# Shaping a minibinder around the strands of a glycosyltransferase

A tryptophan sits in a loop just beyond the target's first strand, offering a broad aromatic face at one end of an extended binding site. The target is a glycosyltransferase family 2 protein from the TACK group, and its partner is a 72-residue minibinder.

Target sequence: MIVVKDRGWRNASRTRNIGAAVAKGEVLCFIDDDAEFDFNELQTIIHEVTKEVDRVFYWADASHILIIKRDTFFNIGGYDERYPPRGAEAVEIRERLKKTGLELKMLNIHLKHLRDTWDKKHRLITNKCLTWTYIEYGTYPLRRVIFRKNPIEFARRIIWLIEWMLIKRLRKRSILI

Starting binder: QSREASIVVALNEDDPAPSLPEHIRRLIERALEEAEEADDDADAIILAIRIDENGRARVESVTFLDFRRRRR

Here is the predicted structure of the unmutated complex.
Amino acid sequence: MIVVKDRGWRNASRTRNIGAAVAKGEVLCFIDDDAEFDFNELQTIIHEVTKEVDRVFYWADASHILIIKRDTFFNIGGYDERYPPRGAEAVEIRERLKKTGLELKMLNIHLKHLRDTWDKKHRLITNKCLTWTYIEYGTYPLRRVIFRKNPIEFARRIIWLIEWMLIKRLRKRSILI
Amino acid sequence: QSREASIVVALNEDDPAPSLPEHIRRLIERALEEAEEADDDADAIILAIRIDENGRARVESVTFLDFRRRRR
């Protein structure tokens, strides 16, 4: 087990990438600090799925869990550190992995979030990052993501698109990977 | 041949990580407290924890990550 304590960056993607760089296992399992699940059930699942990671990756929707071959994780460049905390980094890496031809399998584990800390600011950040992910991977038609009947919402979506195009141009996905 | 797996736990907001067994959580808490006393300036603290077949845990290493460059 590798535990990484972030003392300054407040960046979940970077914290996870640091843990992955130190980890020595052929299989990586990422878990967050804000979810409740049966740890023994997770360990059993990890043991069962280690044979399949050449073709498959495992992802949980309710709280982020990712089980992936270590070499695959580094080959795709890890988590996108340009995504802010509580953004859509877990969704972005899922969609990026699907583009590599790996099969997505959803984890069947009972998950519960410990707290709801999502205020309006966090919800806007999450919606922006989801918009970035949808544009990048074509999950929804661009028209449905950008074009809004409300002119304020439409302007916001255009600003988010411009911001993402600038971020992609100016920043690397990861410092360490 | 079985493959080894590494579990990566990200601690970003001082959440308790309630999915972890209590004895592992307490081990992490003690190790982090000691590490912060040893180096209160590091940008990150990295614990490598070995968990045996009986579920017993020990800290194998403590690593400090510092992106700041010393002035010379």
């Amino acid at each position: 087990m590798i535990v990484v304590k972030d003392r300054g960056w407040r960046n979940a993607s970077r914290t996870r990438n640091i843990g992955a760089a130190v980890a020595k296992g052929e299989v990586l399992c990422f878990i967050d600090d804000d979810a409740e699940f049966d740890f023994n059930e997770l360990q059993t699942i990890i043991h069962e799925v280690t044979k399949e990671v050449d073709r498959v990756f495992y992802w949980a929707d309710a709280s982020h869990i990712l089980i992936i071959k270590r070499d695959t994780f580094f080959n795709i460049g890890g988590y996108d550190e340009r995504y802010p905390p509580r953004g859509a980094e877990a969704v972005e890496i899922r969609e990026r992995l699907k583009k590599t031809g790996l099969e997505l399998k959803m984890l069947n584990i009972h998950l519960k979030h410990l707290r709801d800390t999502w205020d309006k600011k966090h919800r806007l950040i999450t919606n922006k990052c989801l918009t970035w992910t949808y544009i990048e991977y074509g999950t929804y038609p661009l028209r449905r993501v950008i074009f809004r009947k409300n002119p304020i919402e439409f302007a916001r979506r255009i600003i988010w698109l411009i911001e993402w195009m600038l971020i992609k141009r100016l920043r690397k996905r990861s410092i360490l990977i | 041949q079985s493959r080894e797996a590494s579990i990566v736990v990200a601690l970003n907001e001082d959440d308790p990580a309630p999915s972890l067994p209590e004895h592992i959580r307490r081990l992490i808490e003690r190790a982090l407290e000691e590490a912060e006393e040893a180096d209160d300036d590091a940008d990150a603290i990295i614990l490598a924890i070995r968990i045996d077949e009986n579920g017993r845990a020990r800290v194998e290493s403590v690593t400090f990550l510092d992106f700041r460059r010393r002035r010379r």

Every structure and binding outcome here comes from computation, not measurement.

The binder's first strand pairs through its backbone with two target stretches, Ile2 to Asp6 and Val27 to Ile31. Its second strand runs along target Met1 to Arg7, ending up beside that tryptophan, Trp9. Each variant is built on the best design so far, called the reference, and compared with it. All changes are in the binder.

## A5I, D40P and I49V

Were the binder to take on A5I, D40P and I49V, predicted binding would hardly move. In the first strand, Ile5 trades alanine's contact with target Val27 for target Ile46 and Thr50. The other changes preserve backbone hydrogen bonds to target Arg7 and Met1. The starting design remains the reference.

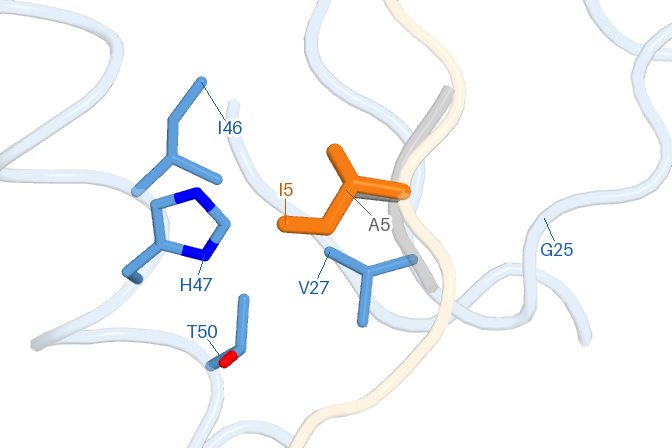
A5I near target Val27, Ile46 and Thr50, with the old side chain gray, the new one orange and target residues blue. Only one of the repeated predictions is pictured each time, with dashes for its possible hydrogen bonds; only those that persist from model to model count as bonds in the text.

## S6D, P16R and D66G

All told, the S6D, P16R, D66G variant is predicted to bind more strongly. Asp6 retains serine's strand pairing, settles against target Gly25 and adds a hydrogen bond to the backbone of target Lys24. A short carboxylate suits a loop's backbone NH groups. Since binder Arg16 and Gly66 make no lasting target contact, Asp6 is the likeliest cause, though it is not isolated. All three changes enter the reference.

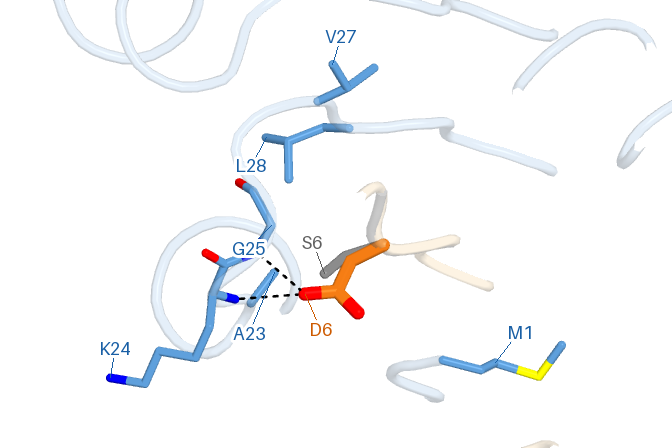
S6D beside target Ala23, Lys24 and Gly25.

## S2N, E4V, L11G and I46V

Grafting S2N, E4V, L11G and I46V onto the reference loosens its predicted grip. Gly11 keeps its backbone pairing but lacks the side chain that lay across target Val3 and Lys5. In the second strand, Val46 no longer reaches target Ile18. Lost nonpolar contact plausibly outweighs the new backbone bonds to target Asp33, and the variant is dropped.

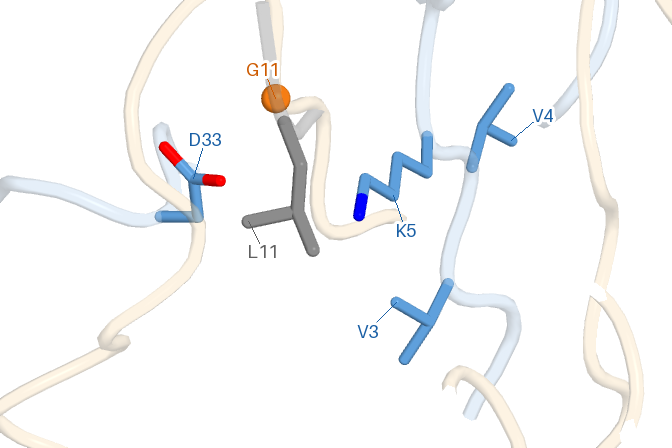
L11G near target Val3, Val4 and Lys5.

## V8F, E36Y and I46W

Our model suggests that V8F, E36Y and I46W severely hinder recognition. The binder cannot be placed reliably, so there are no new contacts to read. Binder Val8 had fitted against target Gly19 and Phe30, where a rigid ring may be too bulky, but the other changes could contribute. None is kept.

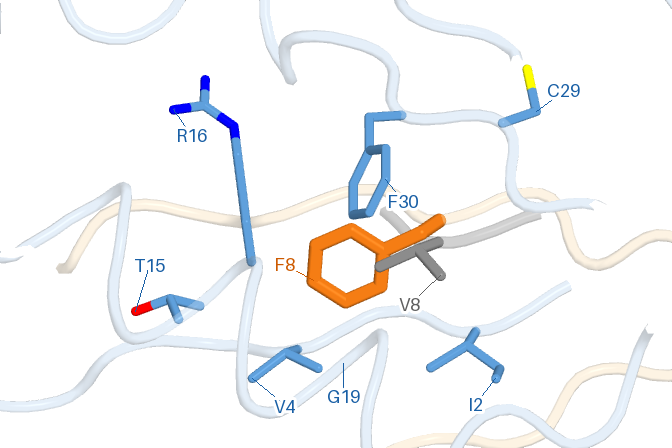
V8F among target Ile2, Gly19 and Phe30.

## I7Y, N12R, A17K and S19W

For the binder carrying I7Y, N12R, A17K and S19W, predicted association is on par with the reference. Tyr7 leaves target Ile46 but spreads over target Met1, Cys29, Ile31, Phe39 and Leu42, and Trp19 joins that greasy patch. Arg12 forms salt bridges with target Asp33 and Asp34 while surrendering hydrogen bonds to target Asp6 and Thr15. Gains and losses may cancel, and the reference stands.

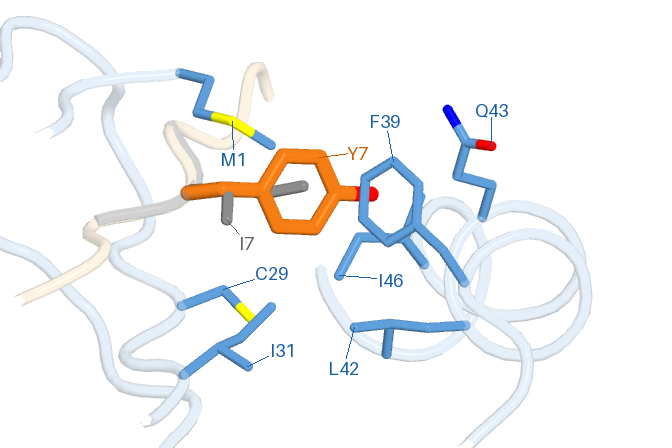
I7Y amid target Met1, Ile31, Phe39 and Leu42.

## I7S, V8L, D15K and I51Y

The I7S, V8L, D15K, I51Y variant will presumably bind about as well as the reference. Ser7 abandons target Ile31, Phe39 and Ile46, and Tyr51 leaves target Met1. Leu8, however, extends to target Ile2, Ala20 and Leu28, perhaps compensating on the strand's opposite face. Nothing is carried forward.

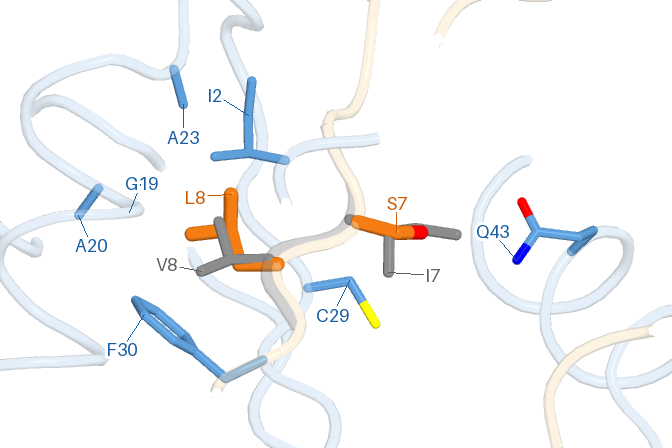
V8L and I7S near target Ile2, Gly19, Phe30 and Gln43.

## R3Y, D6F, N12Q and I46W

Adopting R3Y, D6F, N12Q and I46W would bring a predicted loss of binding. Phe6 touches target Ile2, but its ring cannot hydrogen-bond to the backbone of target Lys24 and Gly25. Gln12 loses asparagine's hydrogen bonds, Tyr3 forfeits a salt bridge with target Asp54, and Trp46 exchanges target Ile18 for Ile2. The missing polar contacts are a reasonable explanation, and the reference stays.

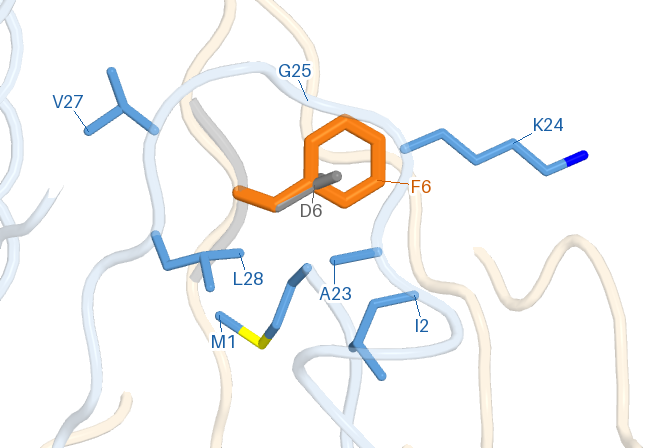
D6F beside target Ile2, Lys24 and Gly25.

## D15G, S19P and D40P

Overall, the D15G, S19P, D40P variant binds no differently in the model. Gly15 removes a negative charge near target Asp33. Pro19, having no backbone NH, loses the bond to target Ala35 but rests against target Ala35, Glu36 and Phe37. These loop positions seem tolerant, and the reference is unchanged.

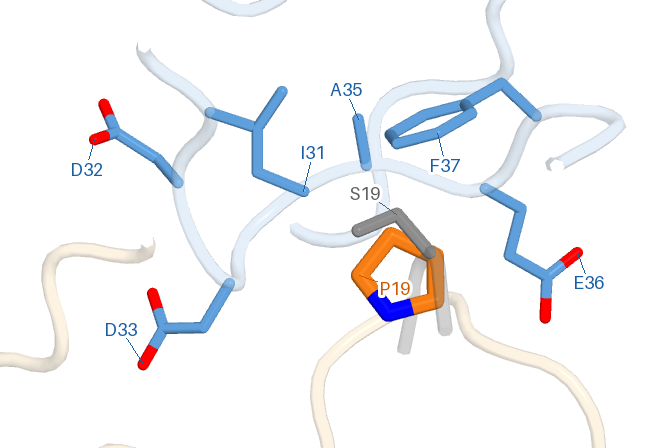
S19P alongside target Ala35, Glu36 and Phe37.

## L20Y, D40N, A42V and D43N

Adding L20Y, D40N, A42V and D43N weakens the computed hold on the target. Val42 loses alanine's backbone bond to target Arg7, while Tyr20, Asn40 and Asn43 keep their predecessors' contacts. Removing negative charge near that arginine might matter, but the contacts do not settle the cause. The changes are discarded.

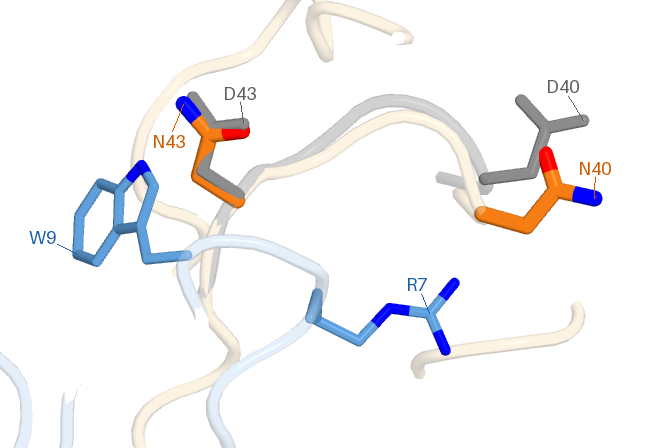
D43N and D40N near target Arg7 and Trp9.

## D6W, I7V and V9W

The model suggests that D6W, I7V and V9W greatly impair recognition. Trp6 gives up the hydrogen bonds to target Lys24 and Gly25, Val7 falls short of target Phe39 and Ile46, and Trp9 of the binder loses target Met1. Binder Ala10 also unpairs from target Ile31, so large rings may strain this enclosed strand. The reference holds.

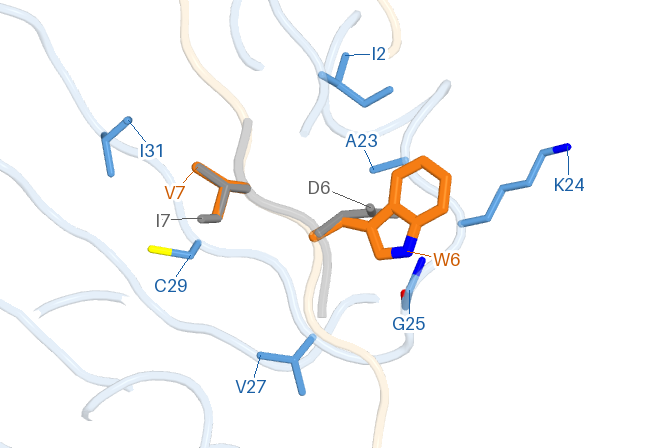
D6W and I7V near target Lys24, Gly25 and Ile31.

## S2A, I7S, L32F and I46W

With S2A, I7S, L32F and I46W, modelled association matches the reference, which stays. Ser7 again sheds its nonpolar contacts, while helical Phe32 adds target Val3 and Trp46 again swaps target Ile18 for Ile2. Because I46W is tolerated here, suspicion for the earlier unplaceable variant shifts toward V8F or E36Y.

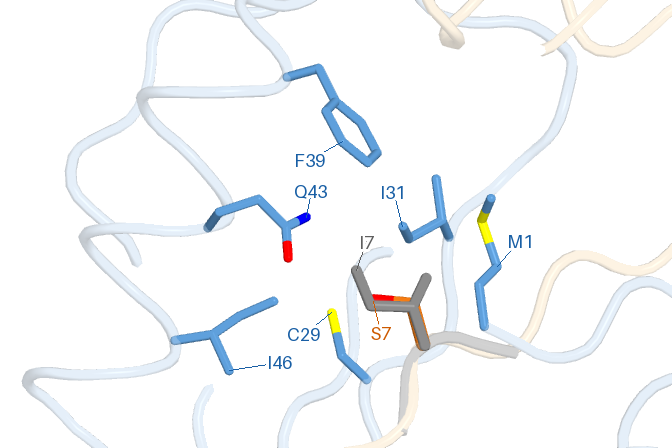
I7S facing target Ile31, Phe39 and Ile46.

## A5V, D6S, E13A and L20M

The A5V, D6S, E13A, L20M variant is expected to bind more weakly. Ala13 loses a salt bridge with target Arg86 and a backbone bond to target Asp33. Ser6 keeps the loop hydrogen bonds but lacks aspartate's charge and its snug fit against target Gly25. Either loss could outweigh Val5 reaching target Ile46. The variant is set aside.

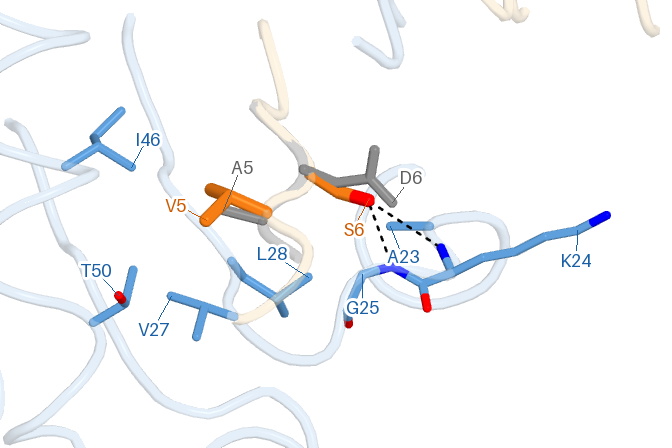
D6S and A5V near target Lys24, Gly25, Val27 and Ile46.

## A10H, L11Q and L32F

Should the binder take on A10H, L11Q and L32F, predicted binding would fall. His10 gains a hydrogen bond to target Asp32, but Gln11 leaves target Val3 and Lys5. L32F appeared earlier without net harm, whereas both replacements of binder Leu11 accompany losses, suggesting that its nonpolar side chain matters. The reference is retained.

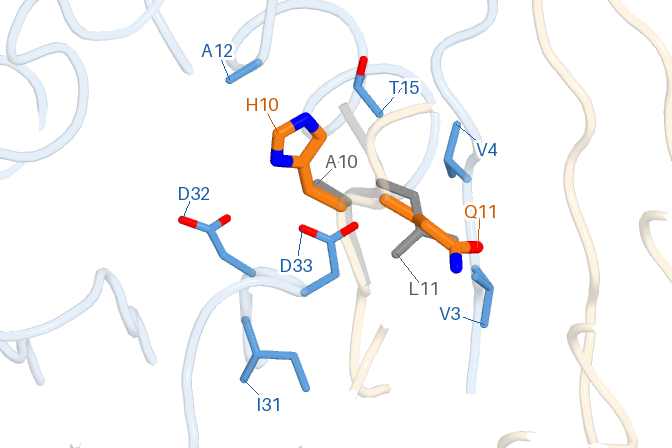
A10H and L11Q near target Val3, Thr15, Asp32 and Asp33.

## I7K, D15E and A44L

Taken together, I7K, D15E and A44L leave computed binding about level. Lys7 still lies along target Ile31, Phe39 and Ile46, presumably using its hydrocarbon stem. Leu44 reaches beyond target Trp9 to Val4, Asp6 and Ile18, while Glu15 remains near the like charge of target Asp33. Backbone bonds lost elsewhere may offset the added contact, and nothing is adopted.

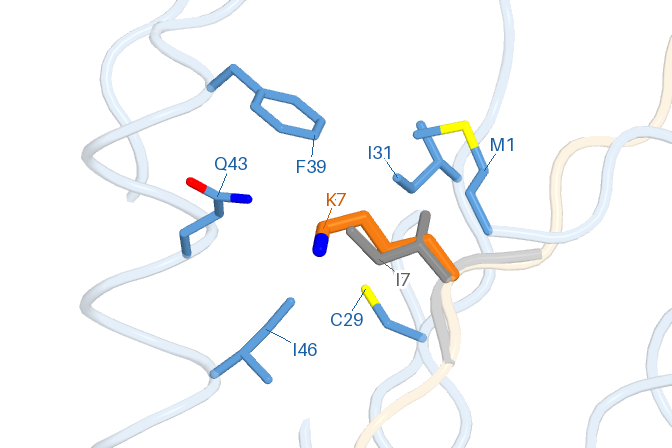
I7K along target Ile31, Phe39, Gln43 and Ile46.

## R3E, A5V, I7Y and D43A

Grafting on R3E, A5V, I7Y and D43A improves the predicted grip. Val5 bridges target Val27 and Ile46, and Tyr7 covers the patch around target Phe39. Glu3 loses the salt bridge to target Asp54 but removes a positive charge near target Lys69. Ala43 retains its contacts with target Arg7 and Trp9, and binder Asp39 gains a salt bridge to that arginine.

A5V and I7Y each appeared before without a net gain, so no single change earns the credit. All four enter the reference.

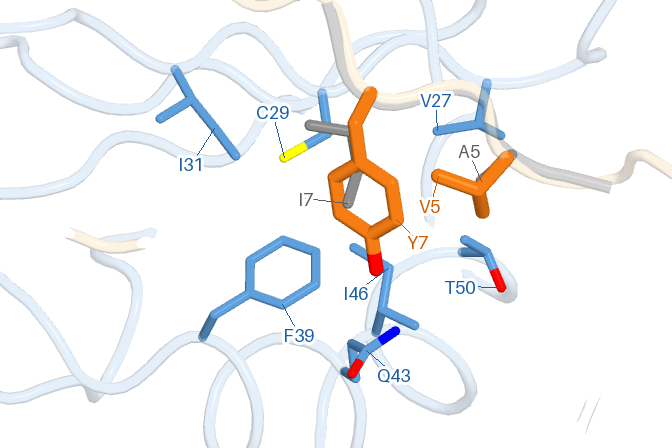
I7Y and A5V near target Val27, Ile31, Phe39 and Ile46.

## D6W, A10L and I51G

Our model suggests that D6W, A10L and I51G sharply reduce recognition. Trp6 forfeits the hydrogen bonds that aspartate now makes to the backbone of target Met1, Lys24 and Gly25. Gly51 loses target Met1, while Leu10 adds target Ala12 and Arg16. Both D6W variants fare very poorly, which implicates that change without isolating it. The reference stands.

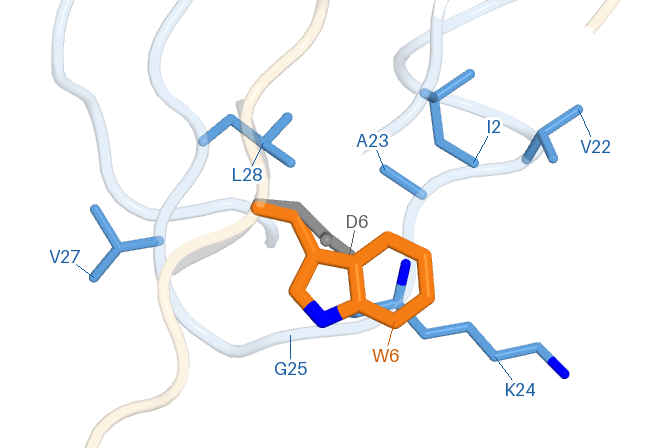
D6W beside target Ile2, Ala23, Lys24 and Gly25.

## Y7F, L20K, D40K and I49L

For the binder carrying Y7F, L20K, D40K and I49L, association is predicted to be less favorable. Phe7 keeps tyrosine's contacts, and Leu49 adds side-chain contact with target Met1. Lys20, however, leaves target Met1 and Phe39 for Glu36, and Lys40 puts positive charge near target Arg7. The lysines seem the likelier cost, and none of the changes is kept.

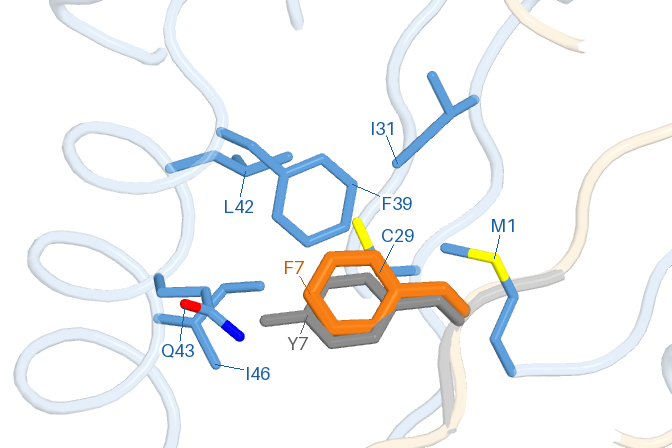
Y7F among target Met1, Ile31, Phe39 and Ile46.

## D6E, S19D, I45V and L47E

The D6E, S19D, I45V, L47E variant will presumably bind far more weakly. The longer Glu6 misses target Gly25, and Asp19 shifts from target Phe37 to the like-charged Glu36. Val45 behaves much like isoleucine. Glu47 keeps its strand pairing but loses leucine's side-chain contact with target Val3, placing a charge at a greasy spot. Several of these effects could add up, and the reference stays.

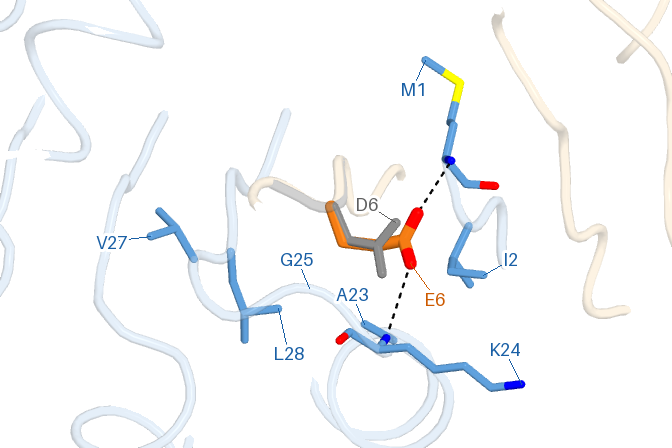
D6E beside target Met1, Lys24 and Gly25.

## What this target wants

The best design in the predictions carries R3E, A5V, S6D, I7Y, P16R, D43A and D66G, and its interface is modelled with confidence.

Final binder: QSEEVDYVVALNEDDRAPSLPEHIRRLIERALEEAEEADDDAAAIILAIRIDENGRARVESVTFLGFRRRRR

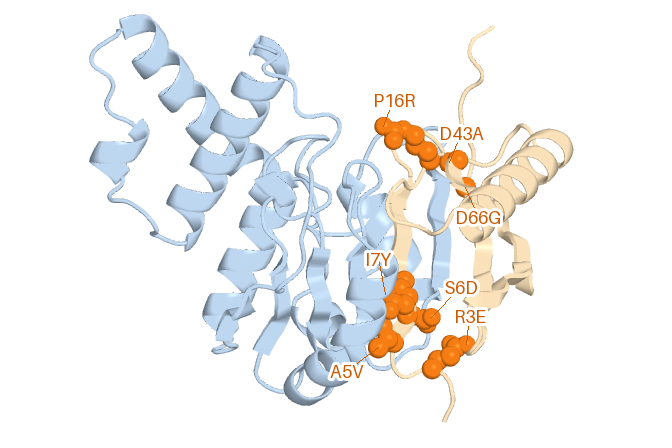
The final complex, with the target pale blue, the binder pale orange and side chains that differ from the start as orange spheres.

The predictions favor an interface built on backbone pairing, carried by binder positions 4 to 11 and 43 to 49. At binder position 6 they favor aspartate, short and charged, against the backbone of target Lys24 and Gly25. Valine at 5 and tyrosine at 7 suit the nonpolar surface nearby, although position 7 tolerates varied side chains.

They also favor aliphatic side chains at binder positions 8 and 9, leucines at 11 and 47 over target Val3, and leucine at 20 against target Met1 and Phe39. Among the binder's polar residues, Asn12 bonds to target Thr15, while Glu13 and Asp39 meet target Arg86 and Arg7.

With the caution that every change was tested in company, the predictions argue against aromatic rings at binder positions 6, 8 and 9, a longer acid at 6, loss of the leucine at 11, and charges at 20 or 47.